Student: A proline sits just before the final glycine of this target, a TusA family sulfurtransferase from Micrococcales. How does the starting antibody Fv meet it?

The target: MSAETPAGTEPSATGERVLLDNRRIPCAVGLIKAARTIADLESGTVLEIWSRDRFAPMEIPIWAERDGHLATALGRRGRWPTGYYVFEVVKDALPG

The starting design: VH: QVQLQQSGAEVKKPGESLKISCKGSGYDFTRYFIGWVRQMPGKGLEWMGIIYPKISATRYSPSFQGQVTISADKSISTAYMQWSSLKASDTAMYYCARAIVEKNKKYYLFIGFGFDIWGQGTMVTVSS VL: DIQMTQSPSTLSASVGDRVTITCRASQSDENYIAWYQQKPGKAPKLLIYQASTLHSGVPSRFSGSESGTEFTLTISSLQPDDFATYYCQQNRAWIATFGQGTKLEIK

Co-folded model of the target and the binder:
Amino acid sequence: MSAETPAGTEPSATGERVLLDNRRIPCAVGLIKAARTIADLESGTVLEIWSRDRFAPMEIPIWAERDGHLATALGRRGRWPTGYYVFEVVKDALPG
Amino acid sequence: QVQLQQSGAEVKKPGESLKISCKGSGYDFTRYFIGWVRQMPGKGLEWMGIIYPKISATRYSPSFQGQVTISADKSISTAYMQWSSLKASDTAMYYCARAIVEKNKKYYLFIGFGFDIWGQGTMVTVSS
Amino acid sequence: DIQMTQSPSTLSASVGDRVTITCRASQSDENYIAWYQQKPGKAPKLLIYQASTLHSGVPSRFSGSESGTEFTLTISSLQPDDFATYYCQQNRAWIATFGQGTKLEIK
């Protein structure tokens, strides 16, 4: 499956997983891109976010909760110094 | 009173289809996830999958992916599990359960779900 | 793949005993853990969630703890009502796995 980097990807049918590669940008810009990308997705679509920013573990869940999404950490991929955080954000899946 | 009411016991033959139901009452069905758990006779619990009925977002255990279909109709507060072709090995008790999404204490990331309300179970027997 | 080992599979004990049931996760990642009690012919009942938080209405003799990849359920002073089968459940976010179960029997 294609890896989608910066800017939004075209959403696809049910069960879709969309990649946002934010490894080369700071979290603030990355969150703007995440918000723009997820706005165009259908509810239930999974947005996978890659980041090297040390603030991502704090800021991604805060953003997701504010916008009604459900965020989880999938851990880190790779080893230092090229390792990155991986997050999974499911659009509109925040209960309540 | 919060409860999940499951459809009645089923006796089926291999190859037949089946759809069982789980109806929630006493709470807002669209604000909680529903999980499905299998228990084969004399055996332990096996998680099968989970659905968020509000948006039909669904995840399956790898062991059950492609074996069953989980769905929901939020307009009648009901979740479903469906088999297209039953096997004798599908003989089991099937529970639905309301899932509470849990977040870690540090960053409040989603880490899992606990099943706080359970249906009474639907016994499915598949034999020739 | 989450692999979960629950032990012991059967435990014989007397009223008043302190009993401990253990689940081991295959990974040392942060894990969600819940504990359930099930009696014959009945649905499971939530006891403990997030490793150590007591579910509403559960007696205080039940407690849960974690150390690394090991998670324990402890009953500090066993009562007649506690003879049942116990299951742990682990999540890594969306994927849940139950332990094999521990049957707690009267000695």

Tutor: That is Pro95, against which H:Phe33, H:Tyr52 and H:Val101 gather. H: and L: mark the antibody's heavy and light chains, each numbered sequentially, and unprefixed residues are the target's. Elsewhere, CDR-H3 lies along the strand from Leu70 to Thr72 and reaches a helix, where H:Lys103 forms a salt bridge with Glu65. All structures and outcomes here are computed, with no experiment behind them.

Student: Does H:R31Y, in CDR-H1, undermine what the starting design does well?

Tutor: Yes, it badly undermines predicted binding. The arginine rests against the terminal Gly96 and hydrogen bonds to its backbone, whereas the tyrosine variant has no reliable pose. A long, positive side chain may suit the chain's end better than a neutral ring.

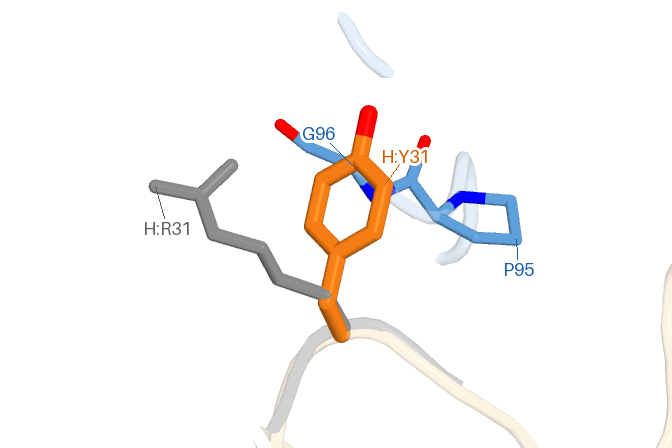
H:R31Y overlaid on the earlier pose near Pro95 and Gly96, with the old side chain gray, the new one orange and target residues blue. Dashes in these pictures mark polar contacts in a single prediction; the text counts only contacts that most of the models share.

Student: Would H:A57L, in CDR-H2, make the binder better?

Tutor: Probably, yes; predicted binding improves, and this becomes the current lead. Alanine only grazes Gly44, while leucine reaches Val90 on a target strand, plausibly burying more nonpolar surface. Meanwhile H:Arg59 loses its salt bridge with Glu88 but also escapes the like charge of Arg17.

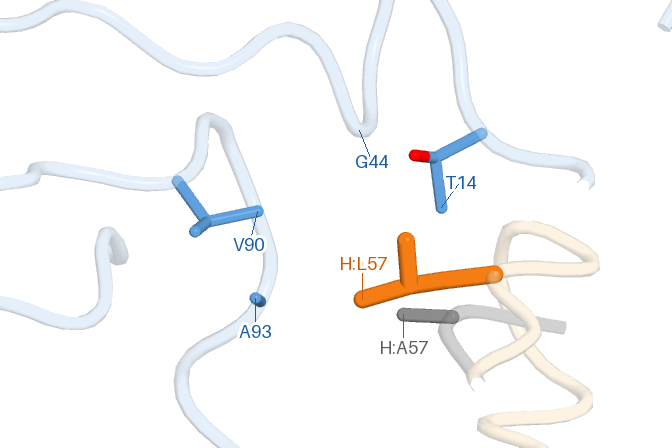
H:A57L with Gly44, Val90 and Ala93.

Student: Describe the change in predicted affinity from H:I55N, in the same loop.

Tutor: Predicted affinity falls sharply. Isoleucine nestles against the loop residues Ser43 and Asp92, and with asparagine no convincing complex emerges. Even polar residues offer carbon atoms to pack against, which an amide may cover poorly.

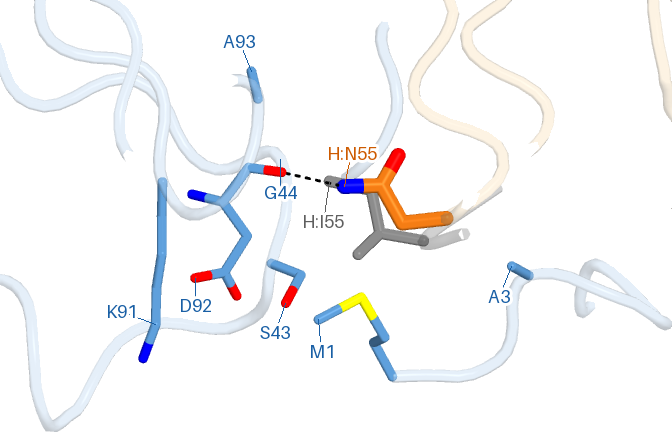
H:I55N with Ser43, Asp92 and Ala93.

Student: Can I order H:T58S without worrying about losing binding?

Tutor: Yes, binding is expected to hold roughly steady. Threonine and serine both just brush Ala13 and Thr14, so the methyl group seems dispensable. With no gain, the current lead keeps threonine.

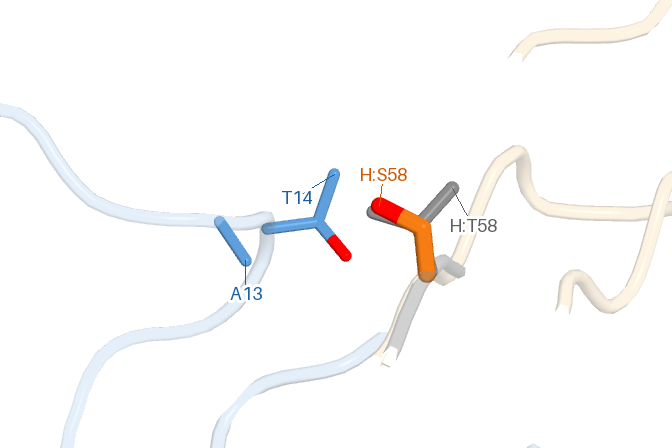
H:T58S beside Ala13 and Thr14.

Student: Would H:F110Y, in CDR-H3, disrupt binding?

Tutor: Yes, modelled binding is severely disrupted. Phenylalanine lies against Leu70, and its backbone hydrogen bonds to that of Ala71. Tyrosine keeps both contacts and adds Leu94, but the pose shifts, with H:Tyr107 leaving Pro57 and H:Leu109 leaving Thr72. The added hydroxyl may be hard to accommodate on this nonpolar patch.

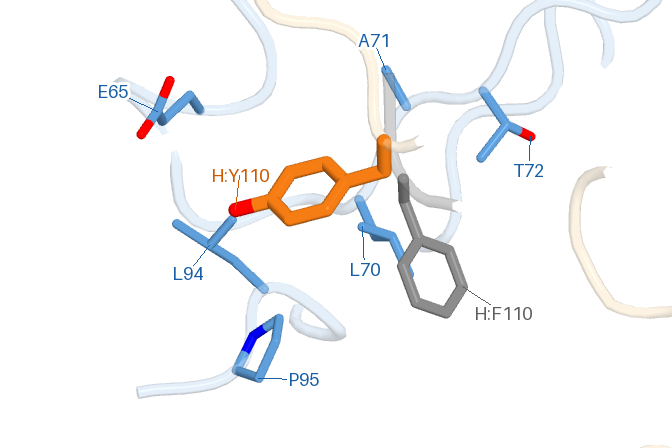
H:F110Y with Leu70, Ala71 and Leu94.

Student: Does H:F110T undermine the current lead?

Tutor: Yes, it is predicted to be far worse. No dependable pose remains in which to look for the Leu70 and Ala71 contacts. Threonine is probably too short and polar to replace the ring.

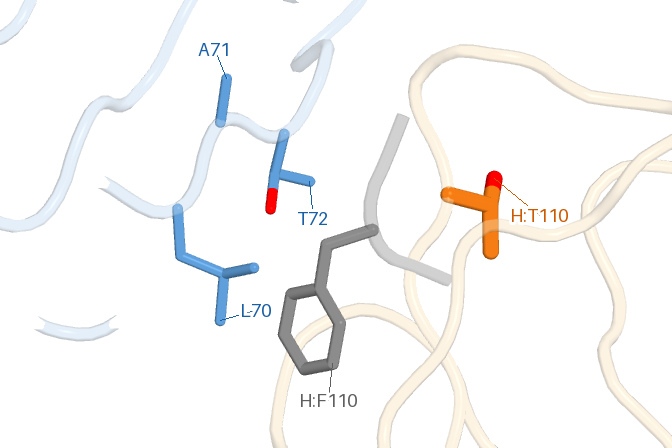
H:F110T overlaid on the earlier pose, with Leu70, Ala71 and Thr72.

Student: Would H:F110Y together with L:E30S make the binder better?

Tutor: Probably not; the prediction looks much worse. Tyrosine retains Leu70 and the Ala71 bond and picks up Thr72, while the CDR-L1 position makes no lasting contact as either glutamate or serine. H:Arg31 gains a backbone bond to Gly96 and H:Tyr108 meets Ile62, but L:Trp94 loses Val90. These contacts don't explain so large a drop, though the tyrosine alone is already costly.

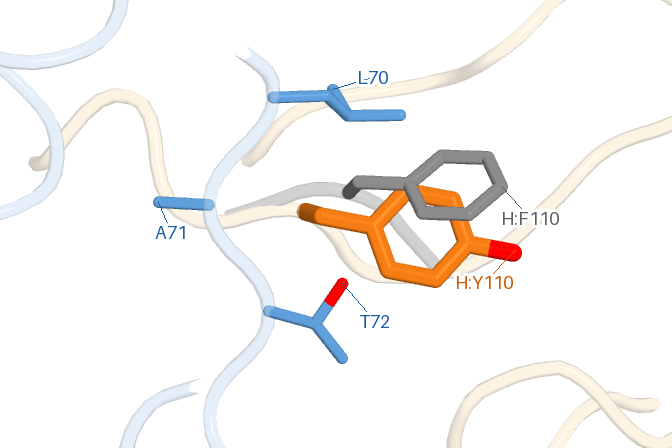
H:F110Y with Leu70, Ala71 and Thr72.

Student: What happens to predicted affinity with H:R31K plus H:I55V?

Tutor: It falls steeply, conservative though both substitutions are. Lysine still touches Gly96, and the shorter valine keeps Ser43 but trades Asp92 for Gly44. H:Tyr52 also comes off Pro95, and L:Trp94 off Val90. The hold around the target's tail appears to loosen, but neither substitution can be blamed individually.

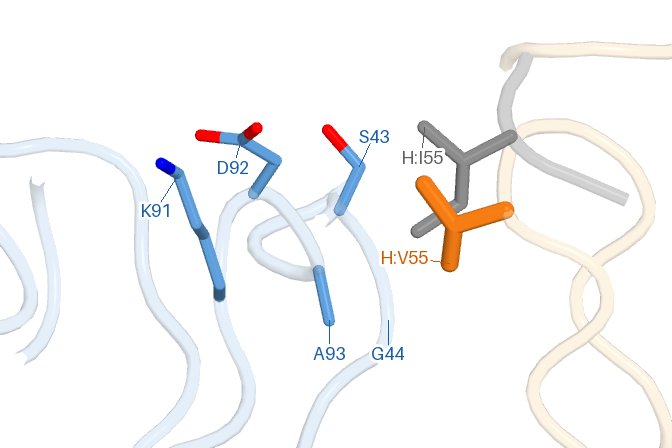
H:I55V with Ser43, Gly44 and Asp92.

Student: Can I order H:F110L without risking binding?

Tutor: No, binding is expected to drop, though less than with tyrosine or threonine. Leucine preserves the Leu70 contact and Ala71 bond and adds Thr72, so the contacts alone don't account for the loss. Perhaps it supplies the nonpolar character without the ring's broad, flat face.

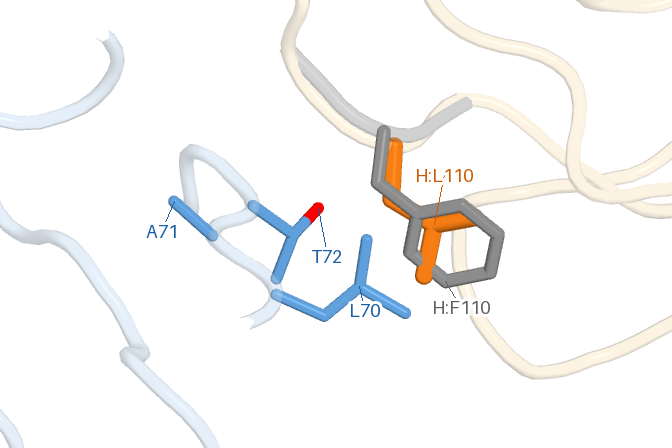
H:F110L beside Leu70, Ala71 and Thr72.

Student: Would H:F110G disrupt binding to the target?

Tutor: Yes, predicted binding suffers greatly. Glycine gives up Leu70 and the backbone bond, merely skimming Ala71. H:Ile111 takes up Leu70 and H:Lys103 presses on Glu65, but the tail contacts of H:Arg31 with Gly96, H:Tyr52 with Pro95 and H:Ile55 with Asp92 disappear. This suggests that even a backbone bond can rely on a side chain to hold it in place.

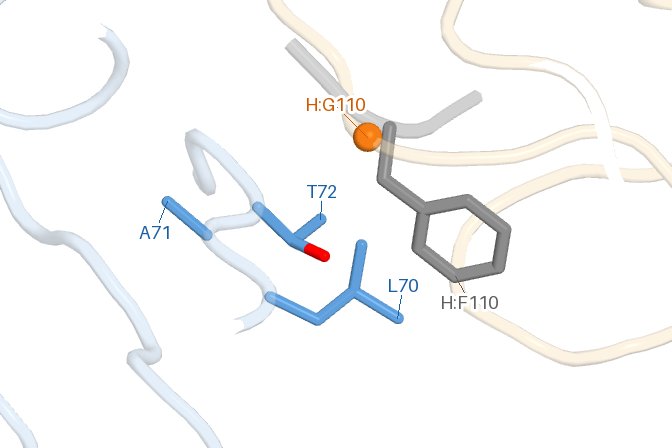
H:F110G with Leu70, Ala71 and Thr72.

Student: Does combining H:Y108L and H:L109F, both in CDR-H3, undermine the current lead?

Tutor: No, it builds on it, with better predicted binding, and both substitutions join H:A57L in the current lead. H:Leu109 sits between helix and strands, among Pro61, Ala71, Thr72, Ala73 and Phe87. Phenylalanine keeps them all and reaches Pro57, which H:Tyr107 lets go. Next door, H:Tyr108 only grazes Pro61, and its replacement lightly brushes Pro61, Ile62 and Glu65. Fuller packing of a largely nonpolar hollow is a plausible reason, but no variant separates the two substitutions.

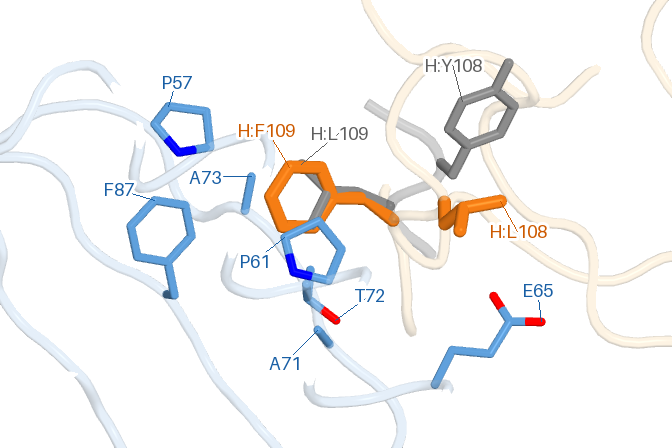
H:Y108L and H:L109F with Pro57, Pro61, Glu65, Ala73 and Phe87.

Student: Would H:R59L, in CDR-H2, make the binder better?

Tutor: Probably not; it looks far worse in the prediction. In the current lead, the arginine makes only glancing contact with Ser12, Val46 and Val90. With leucine, the antibody adopts a different pose that puts this position against Met58. A new contact need not help when the rest of the binder moves too.

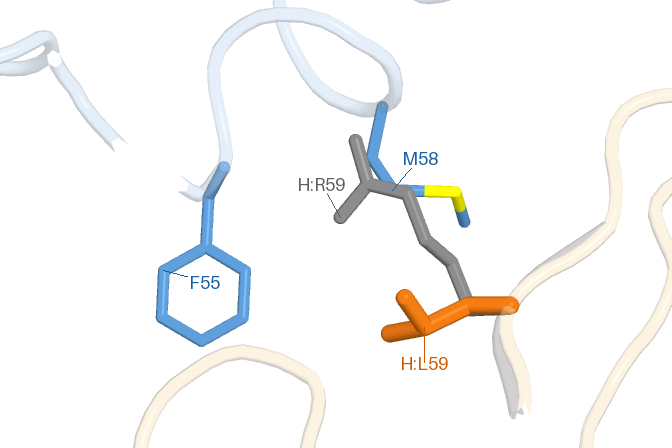
H:R59L near Phe55 and Met58, with the old binder overlaid on the new pose.

Student: Describe the change in predicted affinity from H:Y107F, in CDR-H3.

Tutor: It holds about steady, and the current lead keeps tyrosine. Tyrosine leans on Met58, whereas phenylalanine just skims Pro57 and Pro61. Neither the hydroxyl nor the Met58 contact seems to contribute much.

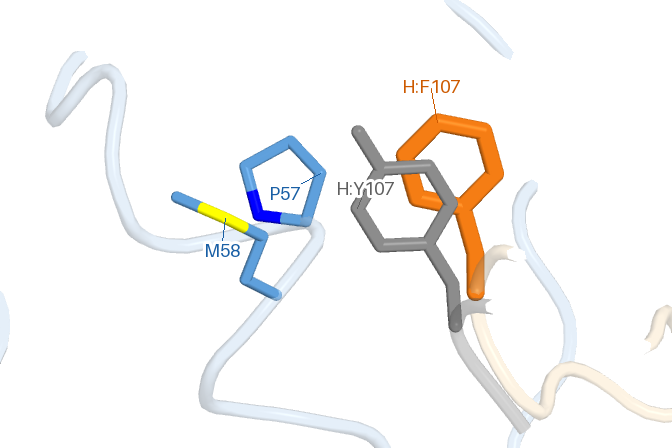
H:Y107F beside Pro57 and Met58.

Student: Can I order H:R59H without worrying about binding?

Tutor: No, binding is predicted to drop a long way. The histidine variant cannot be placed on the target with confidence. Arginine's faint contacts don't explain this sensitivity, although its length or positive charge may matter, since neither histidine nor leucine reproduces them.

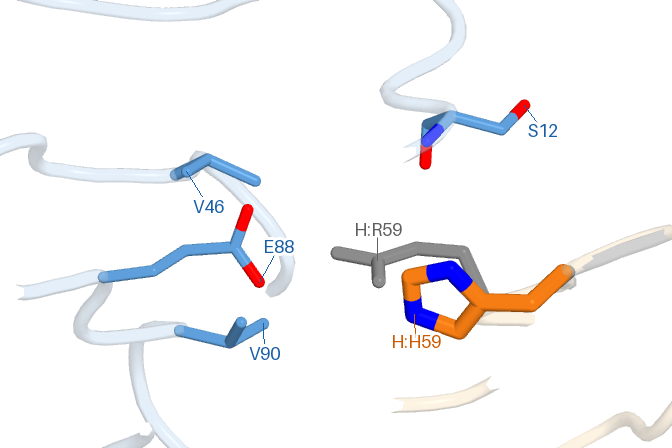
H:R59H overlaid on the earlier pose, with Ser12, Val46, Glu88 and Val90.

Student: Would H:F33Y, in CDR-H1, disrupt binding?

Tutor: No, it enhances predicted binding and is carried forward. The ring still lies against Pro95, and the new hydroxyl hydrogen bonds to the backbone of Ala93. The gain likely comes from satisfying an available backbone group in the tail while preserving the packing.

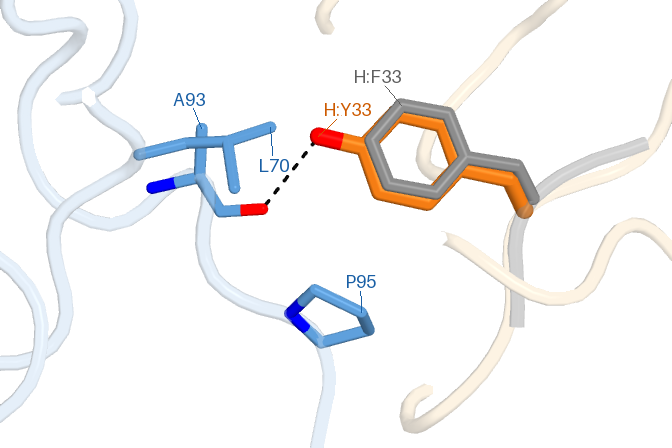
H:F33Y with Leu70, Ala93 and Pro95.

Student: Which design comes out best overall?

Tutor: The one carrying H:F33Y, H:A57L, H:Y108L and H:L109F. It is predicted to bind far better than the start, with a confidently modelled interface.

Its sequence: VH: QVQLQQSGAEVKKPGESLKISCKGSGYDFTRYYIGWVRQMPGKGLEWMGIIYPKISLTRYSPSFQGQVTISADKSISTAYMQWSSLKASDTAMYYCARAIVEKNKKYLFFIGFGFDIWGQGTMVTVSS VL: DIQMTQSPSTLSASVGDRVTITCRASQSDENYIAWYQQKPGKAPKLLIYQASTLHSGVPSRFSGSESGTEFTLTISSLQPDDFATYYCQQNRAWIATFGQGTKLEIK

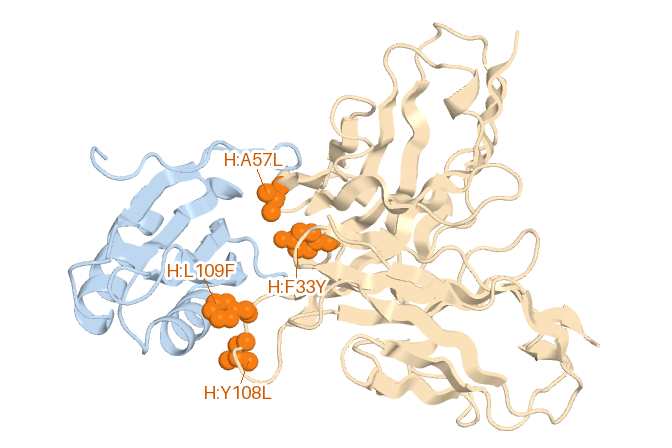
The whole final complex, with the target pale blue, the binder pale orange and side chains that differ from the start as orange spheres.

Student: So what does this target want from a binder?

Tutor: The predictions favor holding both its tail and the surface where helix meets strands. At the tail, that means aromatic rings on Pro95 from H:Tyr52 and H:Tyr33, the latter also bonding to Ala93, with H:Arg31 at Gly96. Sizeable aliphatic side chains suit the flank: H:Ile55 against Ser43, Asp92 and Ala93, and H:Leu57 against Val90.

In CDR-H3, they favor H:Phe109 in the hollow by Pro61 and Phe87, paired with H:Leu108, and the plain ring of H:Phe110 on Leu70, with its backbone bonded to Ala71. H:Val101 and L:Trp94 also cover Leu70, and H:Lys103 pairs with Glu65, though no variant tests those three.

The predictions tolerate small changes at H:Thr58 and H:Tyr107, but argue against shrinking H:Phe110 or giving it a hydroxyl, making H:Ile55 polar, or replacing H:Arg31 or H:Arg59. They favor extra bulk or a hydrogen bond where it finds a partner without unseating the pose.